# A nanobody against a LuxR C-terminal-related regulator from *Serratia*: mutation walkthrough

The target was a LuxR C-terminal-related transcriptional regulator from *Serratia*; the sequence shown may be one domain of it. Proteins of this family typically use this kind of helical domain to bind DNA. Structures and binding outcomes alike were computed, not measured in a laboratory, so everything said here about binding is a prediction.

Target sequence: MDRDHIKITERERDVLICLSFGMDLSNVASFLDIHRKTASYYKNSIMKRLGFRKTALLLEWLRTESARELIYYN

Starting nanobody: QVQLVESGGGLVQPGRSLRLSCAASGYTLSNSVVAWYRQAPGKQRELVASINSEGMTLYADSVKGRFTISRDNGKNTVYLQMNSLKPEDTAVYYCNVPFRDYWGQGTQVTVSS

Numbering is sequential along each chain, not an antibody scheme.

In the starting model, CDR2 lay over the target's Phe31: Ser50, Asn52, Met56 and Leu58 all packed against it, and Leu58 also reached Phe21 and Met23. Asn52 hydrogen-bonded through its side chain to the backbone of Ser30, while Ser53 hydrogen-bonded to Asp33. In CDR1, Val33 packed on the target's Leu32, and its backbone bonded to Asp33. In CDR3, Phe99 sat among Arg11, Asp14, Val15, Leu32, Ile34 and Tyr42. The framework added Gln44 on Tyr72 and Tyr73, Leu47 on Ile17, and a salt bridge from Arg45 to Glu10.

Each step below was applied to the current lead, the best design so far, and replaced it only if the predicted binding improved.

## Step 1: V33T and D101G

Per the run, V33T together with D101G appeared to boost predicted binding, and the pair became the current lead. Val33, in CDR1, had packed on the target's Leu32. Thr33 packed on Phe31 instead, its side chain hydrogen-bonded to that residue's backbone and to Asp33, and the backbone bond to Asp33 remained. Residue 101, in CDR3, only grazed Glu10 before and after. Elsewhere, the binder's Tyr37 now packed on Ile17 and Leu47 on Phe21, while Phe99 gave up its packing on Asp14 and Leu32. A likely factor is threonine's hydroxyl, which valine lacks, but the two mutations were not tested apart.

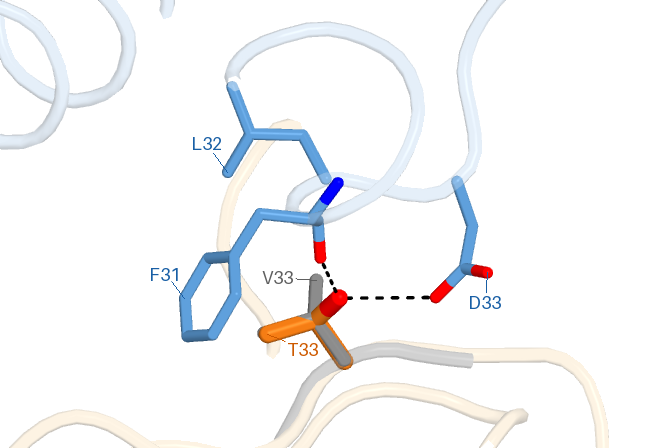
Close-up of V33T, with the old side chain in gray, the new one in orange and the target's Phe31, Leu32 and Asp33 in blue. Only one of the repeated predictions is pictured each time, with dashes for its possible hydrogen bonds; the text follows the consensus of the predictions, so the two can differ.

## Step 2: M56L and L58Q

For this binder, M56L combined with L58Q was predicted to hinder binding, so the current lead stayed. Both residues belong to CDR2. Met56 had packed on the target's Phe31, and Leu58 on Phe21, Met23 and Phe31. The model could not place either replacement reliably. Polar glutamine probably suited that greasy patch poorly, though the pair does not show how much each mutation contributed.

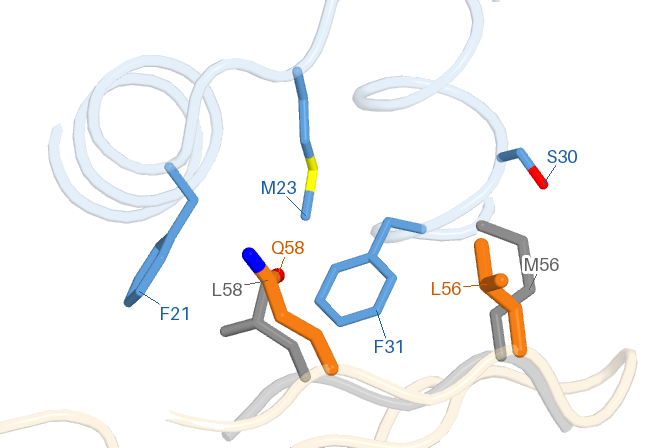
Close-up of M56L and L58Q near the target's Phe21, Met23, Ser30 and Phe31.

## Step 3: F99L

As for F99L, the binder ended up with far worse predicted binding, and the mutation was dropped. In the current lead, Phe99 of CDR3 packed on the target's Arg11, Ile34, Thr38 and Tyr42, while its backbone hydrogen-bonded to Arg11 and Asp14. Leu99 had no dependable position in the model. Leucine is also hydrophobic, so the inference is that this site relied on the size or aromatic character of phenylalanine.

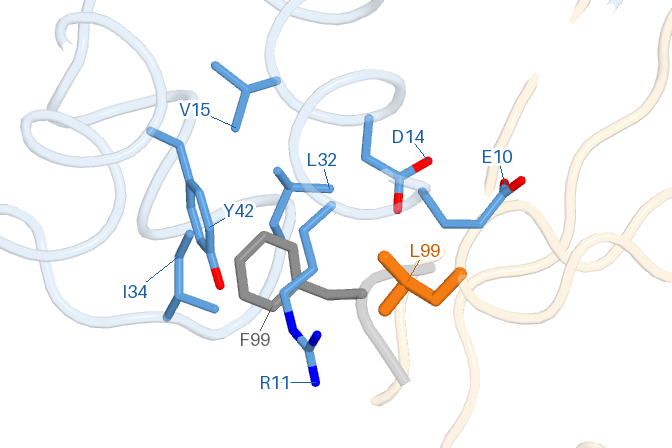
Close-up of F99L, with target residues including Arg11, Asp14, Leu32, Ile34 and Tyr42.

## Step 4: M56R

Applied to the current lead, M56R was predicted to be binding-neutral, and it was not carried forward. Met56 in CDR2 had packed on the target's Phe31, and Arg56 did the same. The long arginine side chain could presumably cover the ring much as methionine had, which would explain the lack of change.

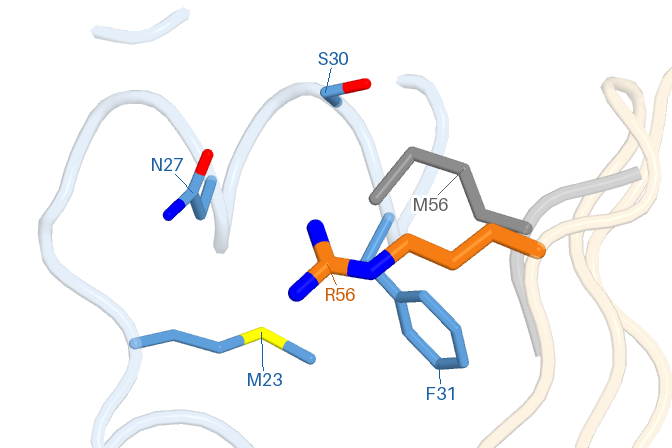
Close-up of M56R beside the target's Met23, Asn27, Ser30 and Phe31.

## Step 5: N52R and S53N

According to the structural model, N52R with S53N greatly decreased predicted binding to the target, and the current lead was kept. In CDR2, Asn52 had hydrogen-bonded through its side chain to the backbone of Ser30 and packed on Phe31. Its neighbor Ser53 had bonded to Asp33 through both backbone and side chain. Neither new residue settled into a trustworthy position. Losing the contacts of Asn52 may have contributed, but this step could not separate the two mutations.

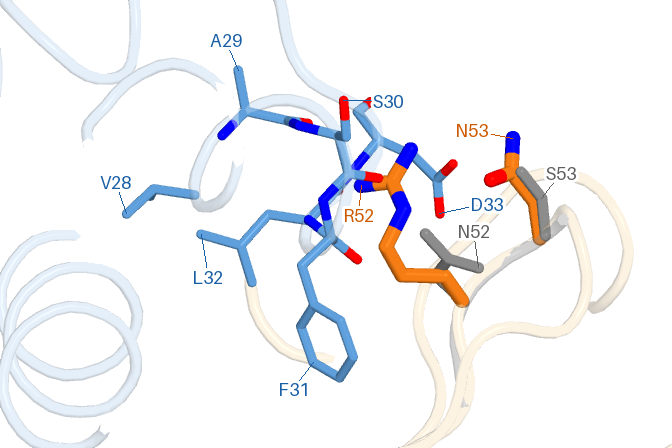
Close-up of N52R and S53N laid onto the earlier design's pose, with target residues including Ser30, Phe31 and Asp33.

## Step 6: M56Q and F99L

Affinity annotation (M56Q with F99L): a large predicted decline from the current lead, which therefore stayed. Met56 had packed on the target's Phe31; Phe99 had held its place among Arg11, Ile34, Thr38 and Tyr42. Neither Gln56 nor Leu99 could be positioned with confidence. F99L alone had already produced a drop of this kind, so it may account for much of the result, leaving the effect of M56Q unknown.

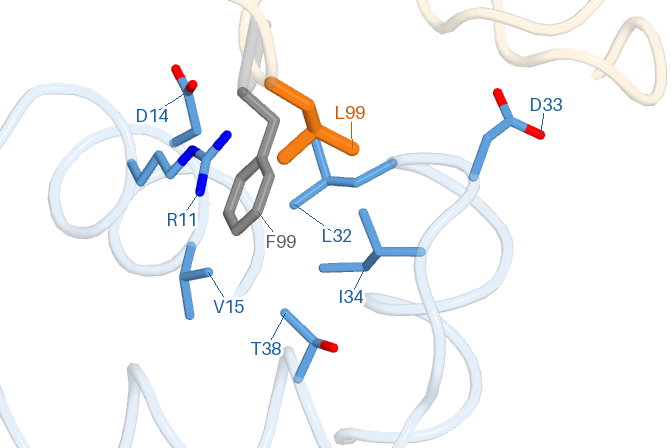
Close-up of F99L laid onto the earlier design's pose, with target residues including Arg11, Asp14, Ile34 and Thr38.

## Step 7: T57Y and F99Y

Per the run, T57Y together with F99Y appeared to compromise predicted binding severely, and neither was kept. Thr57 in CDR2 had only skimmed the target's Phe31, whereas Phe99 had made the broad CDR3 contacts already described. Both tyrosines lacked a reliable placement. Tyrosine keeps an aromatic ring but adds a polar hydroxyl, which may have been unwelcome at position 99; a contribution from T57Y cannot be excluded.

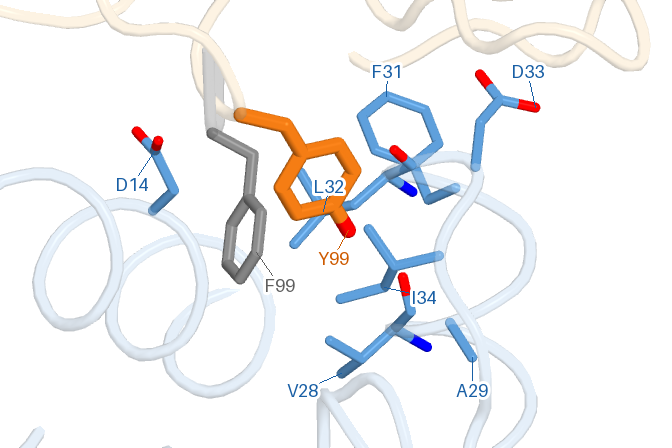
Close-up of F99Y laid onto the earlier design's pose, with target residues including Asp14, Phe31, Leu32 and Ile34.

## Step 8: N52W

For this binder, N52W was predicted to hinder binding strongly, and the current lead stayed. Asn52 had combined a side-chain hydrogen bond to the backbone of Ser30 with packing on Phe31. Trp52 found no dependable position. Tryptophan is much larger and lacks asparagine's amide, so it probably could not replace that small polar contact. Here the mutation stood alone, so the predicted loss belongs to position 52.

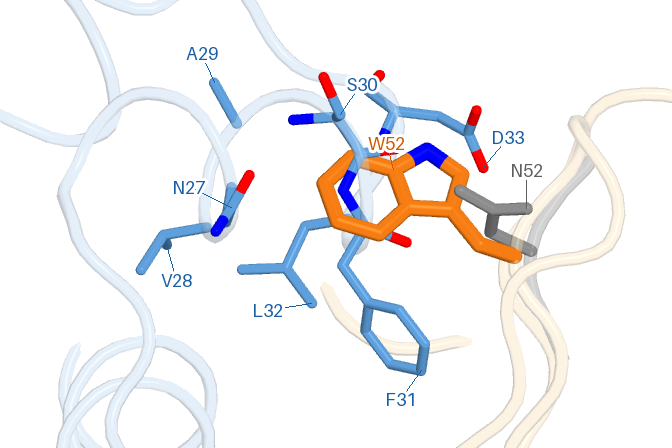
Close-up of N52W laid onto the earlier design's pose, with target residues including Asn27, Ser30, Phe31 and Asp33.

## Step 9: R100N

As for R100N, the binder ended up with predicted binding about as good as before, and the mutation was not carried forward. Arg100 in CDR3 had sat near the target's Arg11, a pairing of like charges. Asn100 removed that charge but made no lasting contact of its own. Any relief from repulsion was evidently too small to show in the prediction.

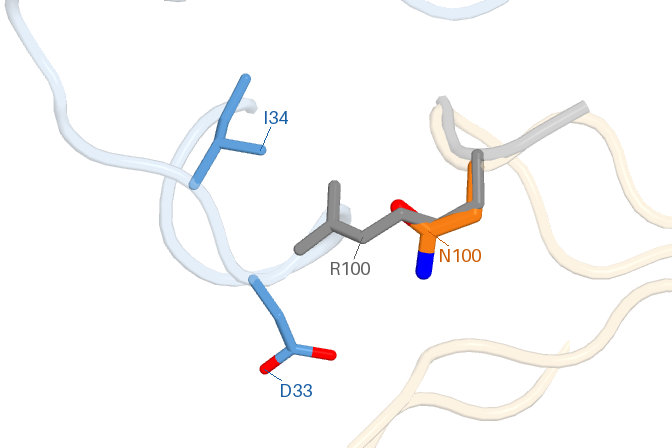
Close-up of R100N, with the target's Asp33 and Ile34 drawn.

## Step 10: S53A and T57R

Applied to the current lead, S53A with T57R was predicted to disfavor binding, so both were left out. Ser53 had hydrogen-bonded to the target's Asp33 through backbone and side chain; Thr57 had merely brushed Phe31. The model gave no confident position for either replacement. Alanine has no polar group in its side chain with which to engage Asp33, a plausible part of the loss, but T57R was not tested separately.

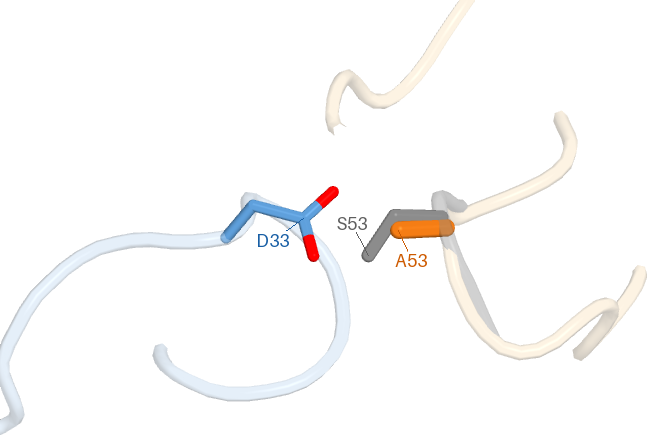
Close-up of S53A laid onto the earlier design's pose, with the target's Asp33.

## Step 11: N31R

According to the structural model, N31R left predicted binding to the target unaffected, and the current lead did not change. Asn31 in CDR1 had sat at the margin of the interface, just touching Asp33, and Arg31 did no more. Although arginine and aspartate carry opposite charges, no salt bridge appeared, which fits the flat outcome.

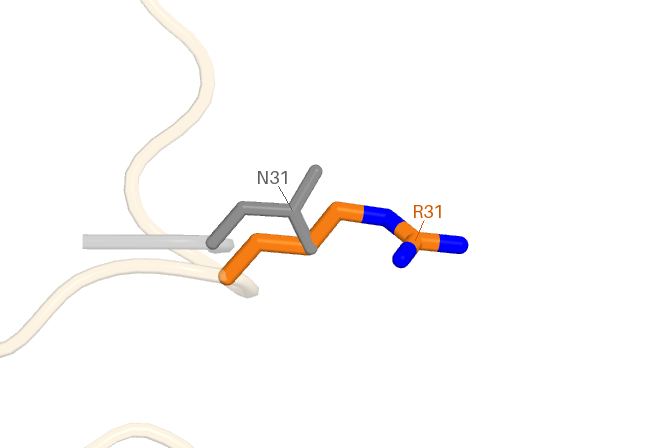
Close-up of N31R, where no target residue is close enough to be drawn.

## Step 12: I51F and E54K

Affinity annotation (I51F with E54K): a predicted improvement over the current lead, and both mutations were carried forward. Residue 51 in CDR2 just reached the target's Phe31 as isoleucine and again as phenylalanine. Glu54 had no lasting contact, while Lys54 came only to the edge of Ser30. These small changes do not explain the gain, and the run does not show which mutation mattered.

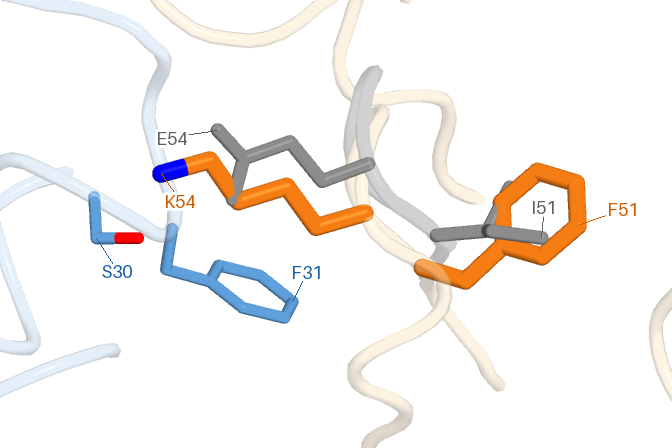
Close-up of I51F and E54K near the target's Ser30 and Phe31.

## Step 13: T33Q

Per the run, T33Q appeared to compromise predicted binding, so Thr33 was retained. Thr33 had packed on the target's Phe31 and hydrogen-bonded to its backbone, with further bonds to Asp33. Gln33 packed on Phe31 and Leu32 but made none of those hydrogen bonds. Phe99 gained packing on Leu32, yet this apparently did not make up for the lost polar contacts.

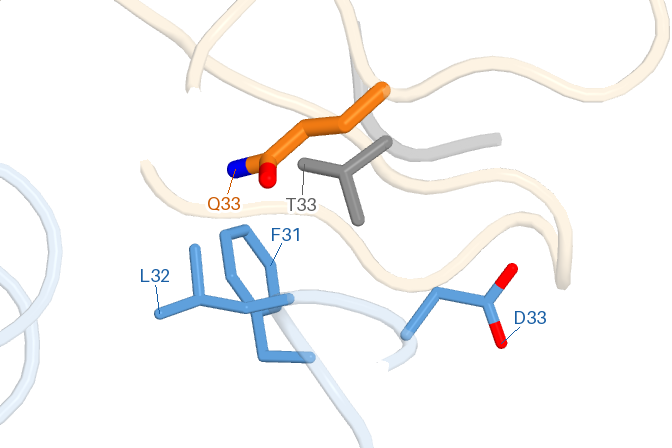
Close-up of T33Q with the target's Phe31, Leu32 and Asp33.

## Step 14: P98M

For this binder, P98M was predicted to help binding, and it entered the current lead. Pro98 in CDR3 had only skimmed the target's Asp14 and Leu32. Met98 packed on both. The longer, hydrophobic methionine side chain probably filled space that proline had left open, especially beside Leu32.

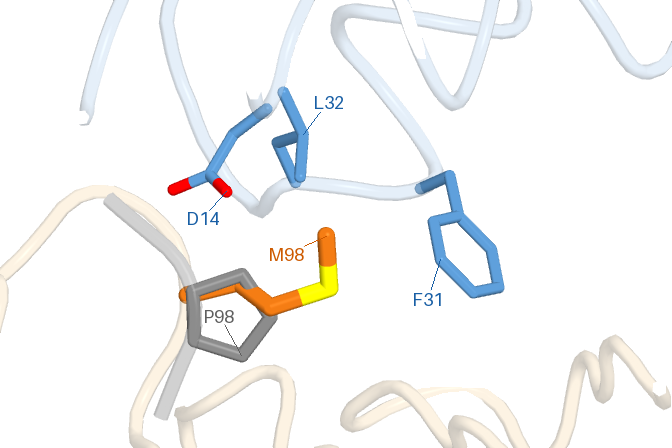
Close-up of P98M with the target's Asp14, Phe31 and Leu32.

## Step 15: S32E and N52Y

As for S32E with N52Y, the binder ended up with far worse predicted binding, and the current lead stayed. Ser32 in CDR1 had no steady contact with the target. Asn52 now hydrogen-bonded to the backbones of both Ser30 and Phe31 while packing on Phe31. Neither replacement was placed reliably. Since N52W alone had also been costly, losing Asn52 is a likely contributor, but any effect of S32E remains hidden.

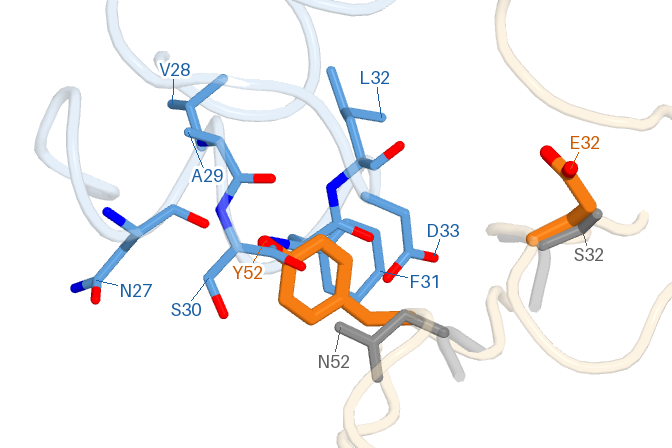
Close-up of S32E and N52Y laid onto the earlier design's pose, with target residues including Ser30, Phe31 and Asp33.

## Step 16: S53H

Applied to the current lead, S53H was predicted to favor binding and was carried forward. By this stage, Ser53 in CDR2 was only just touching the target's Asp33. His53 packed on it, and Gln44 in the framework gained packing on Glu69 and a side-chain hydrogen bond to its backbone. Histidine is larger than serine and can carry positive charge, so it may suit the acidic Asp33 better.

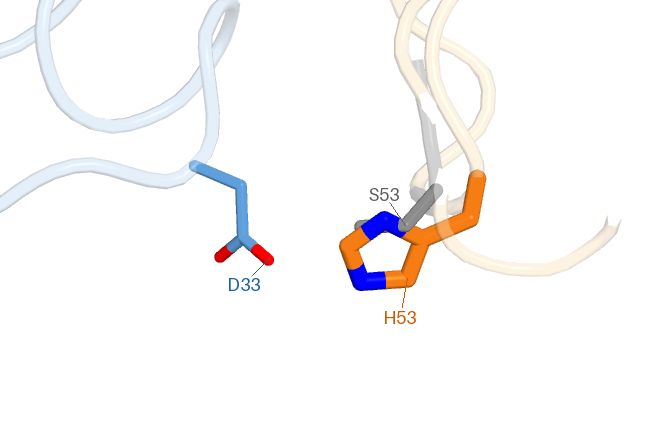
Close-up of S53H beside the target's Asp33.

## The final design

The design from Step 16 was the overall best, with predicted binding far better than the start. It carried V33T, I51F, S53H, E54K, P98M and D101G.

Final nanobody: QVQLVESGGGLVQPGRSLRLSCAASGYTLSNSTVAWYRQAPGKQRELVASFNHKGMTLYADSVKGRFTISRDNGKNTVYLQMNSLKPEDTAVYYCNVMFRGYWGQGTQVTVSS

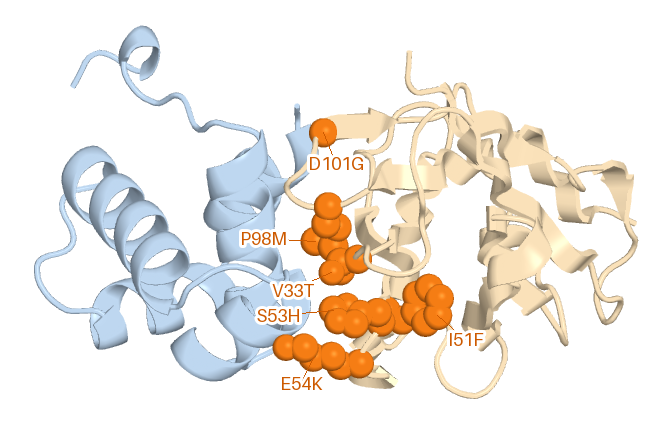
The whole final complex, with the target in pale blue, the binder in pale orange and the side chains that differ from the start as orange spheres.

## What this target wants from a binder

The predictions favor a CDR2 built around the target's Phe31. Position 52 should stay asparagine: every replacement tried there came with a large predicted loss, and N52W showed this on its own. Leu58 supplies hydrophobic packing on Phe21, Met23 and Phe31, and a polar residue there looks risky, though L58Q was tried only alongside M56L. Position 56 is more tolerant, since methionine and arginine were predicted to perform alike.

Near Asp33, histidine at position 53 was favored over serine; alanine and asparagine appeared only in losing pairs. At position 33, a small side chain with a hydroxyl looks best, as glutamine lost the hydrogen bonds of threonine.

In CDR3, phenylalanine at position 99 is the residue to protect. Leucine alone was predicted to be very costly, and tyrosine fared no better in its pair. Beside it, methionine at position 98 was favored over proline for its packing on Asp14 and Leu32.

The framework also contributes in the final model: Tyr37 and Leu47 add packing, Gln44 meets Glu69, Glu46 forms a salt bridge with Arg68, and Trp103 hydrogen-bonds to Glu10. None of these was mutated, so their importance is inferred from contacts alone. Changes at the margin, such as N31R and R100N, offered no predicted gain, which suggests that adding or removing a charge helps little without a firm contact. The benefits of I51F with E54K, and of D101G alongside V33T, remain unassigned.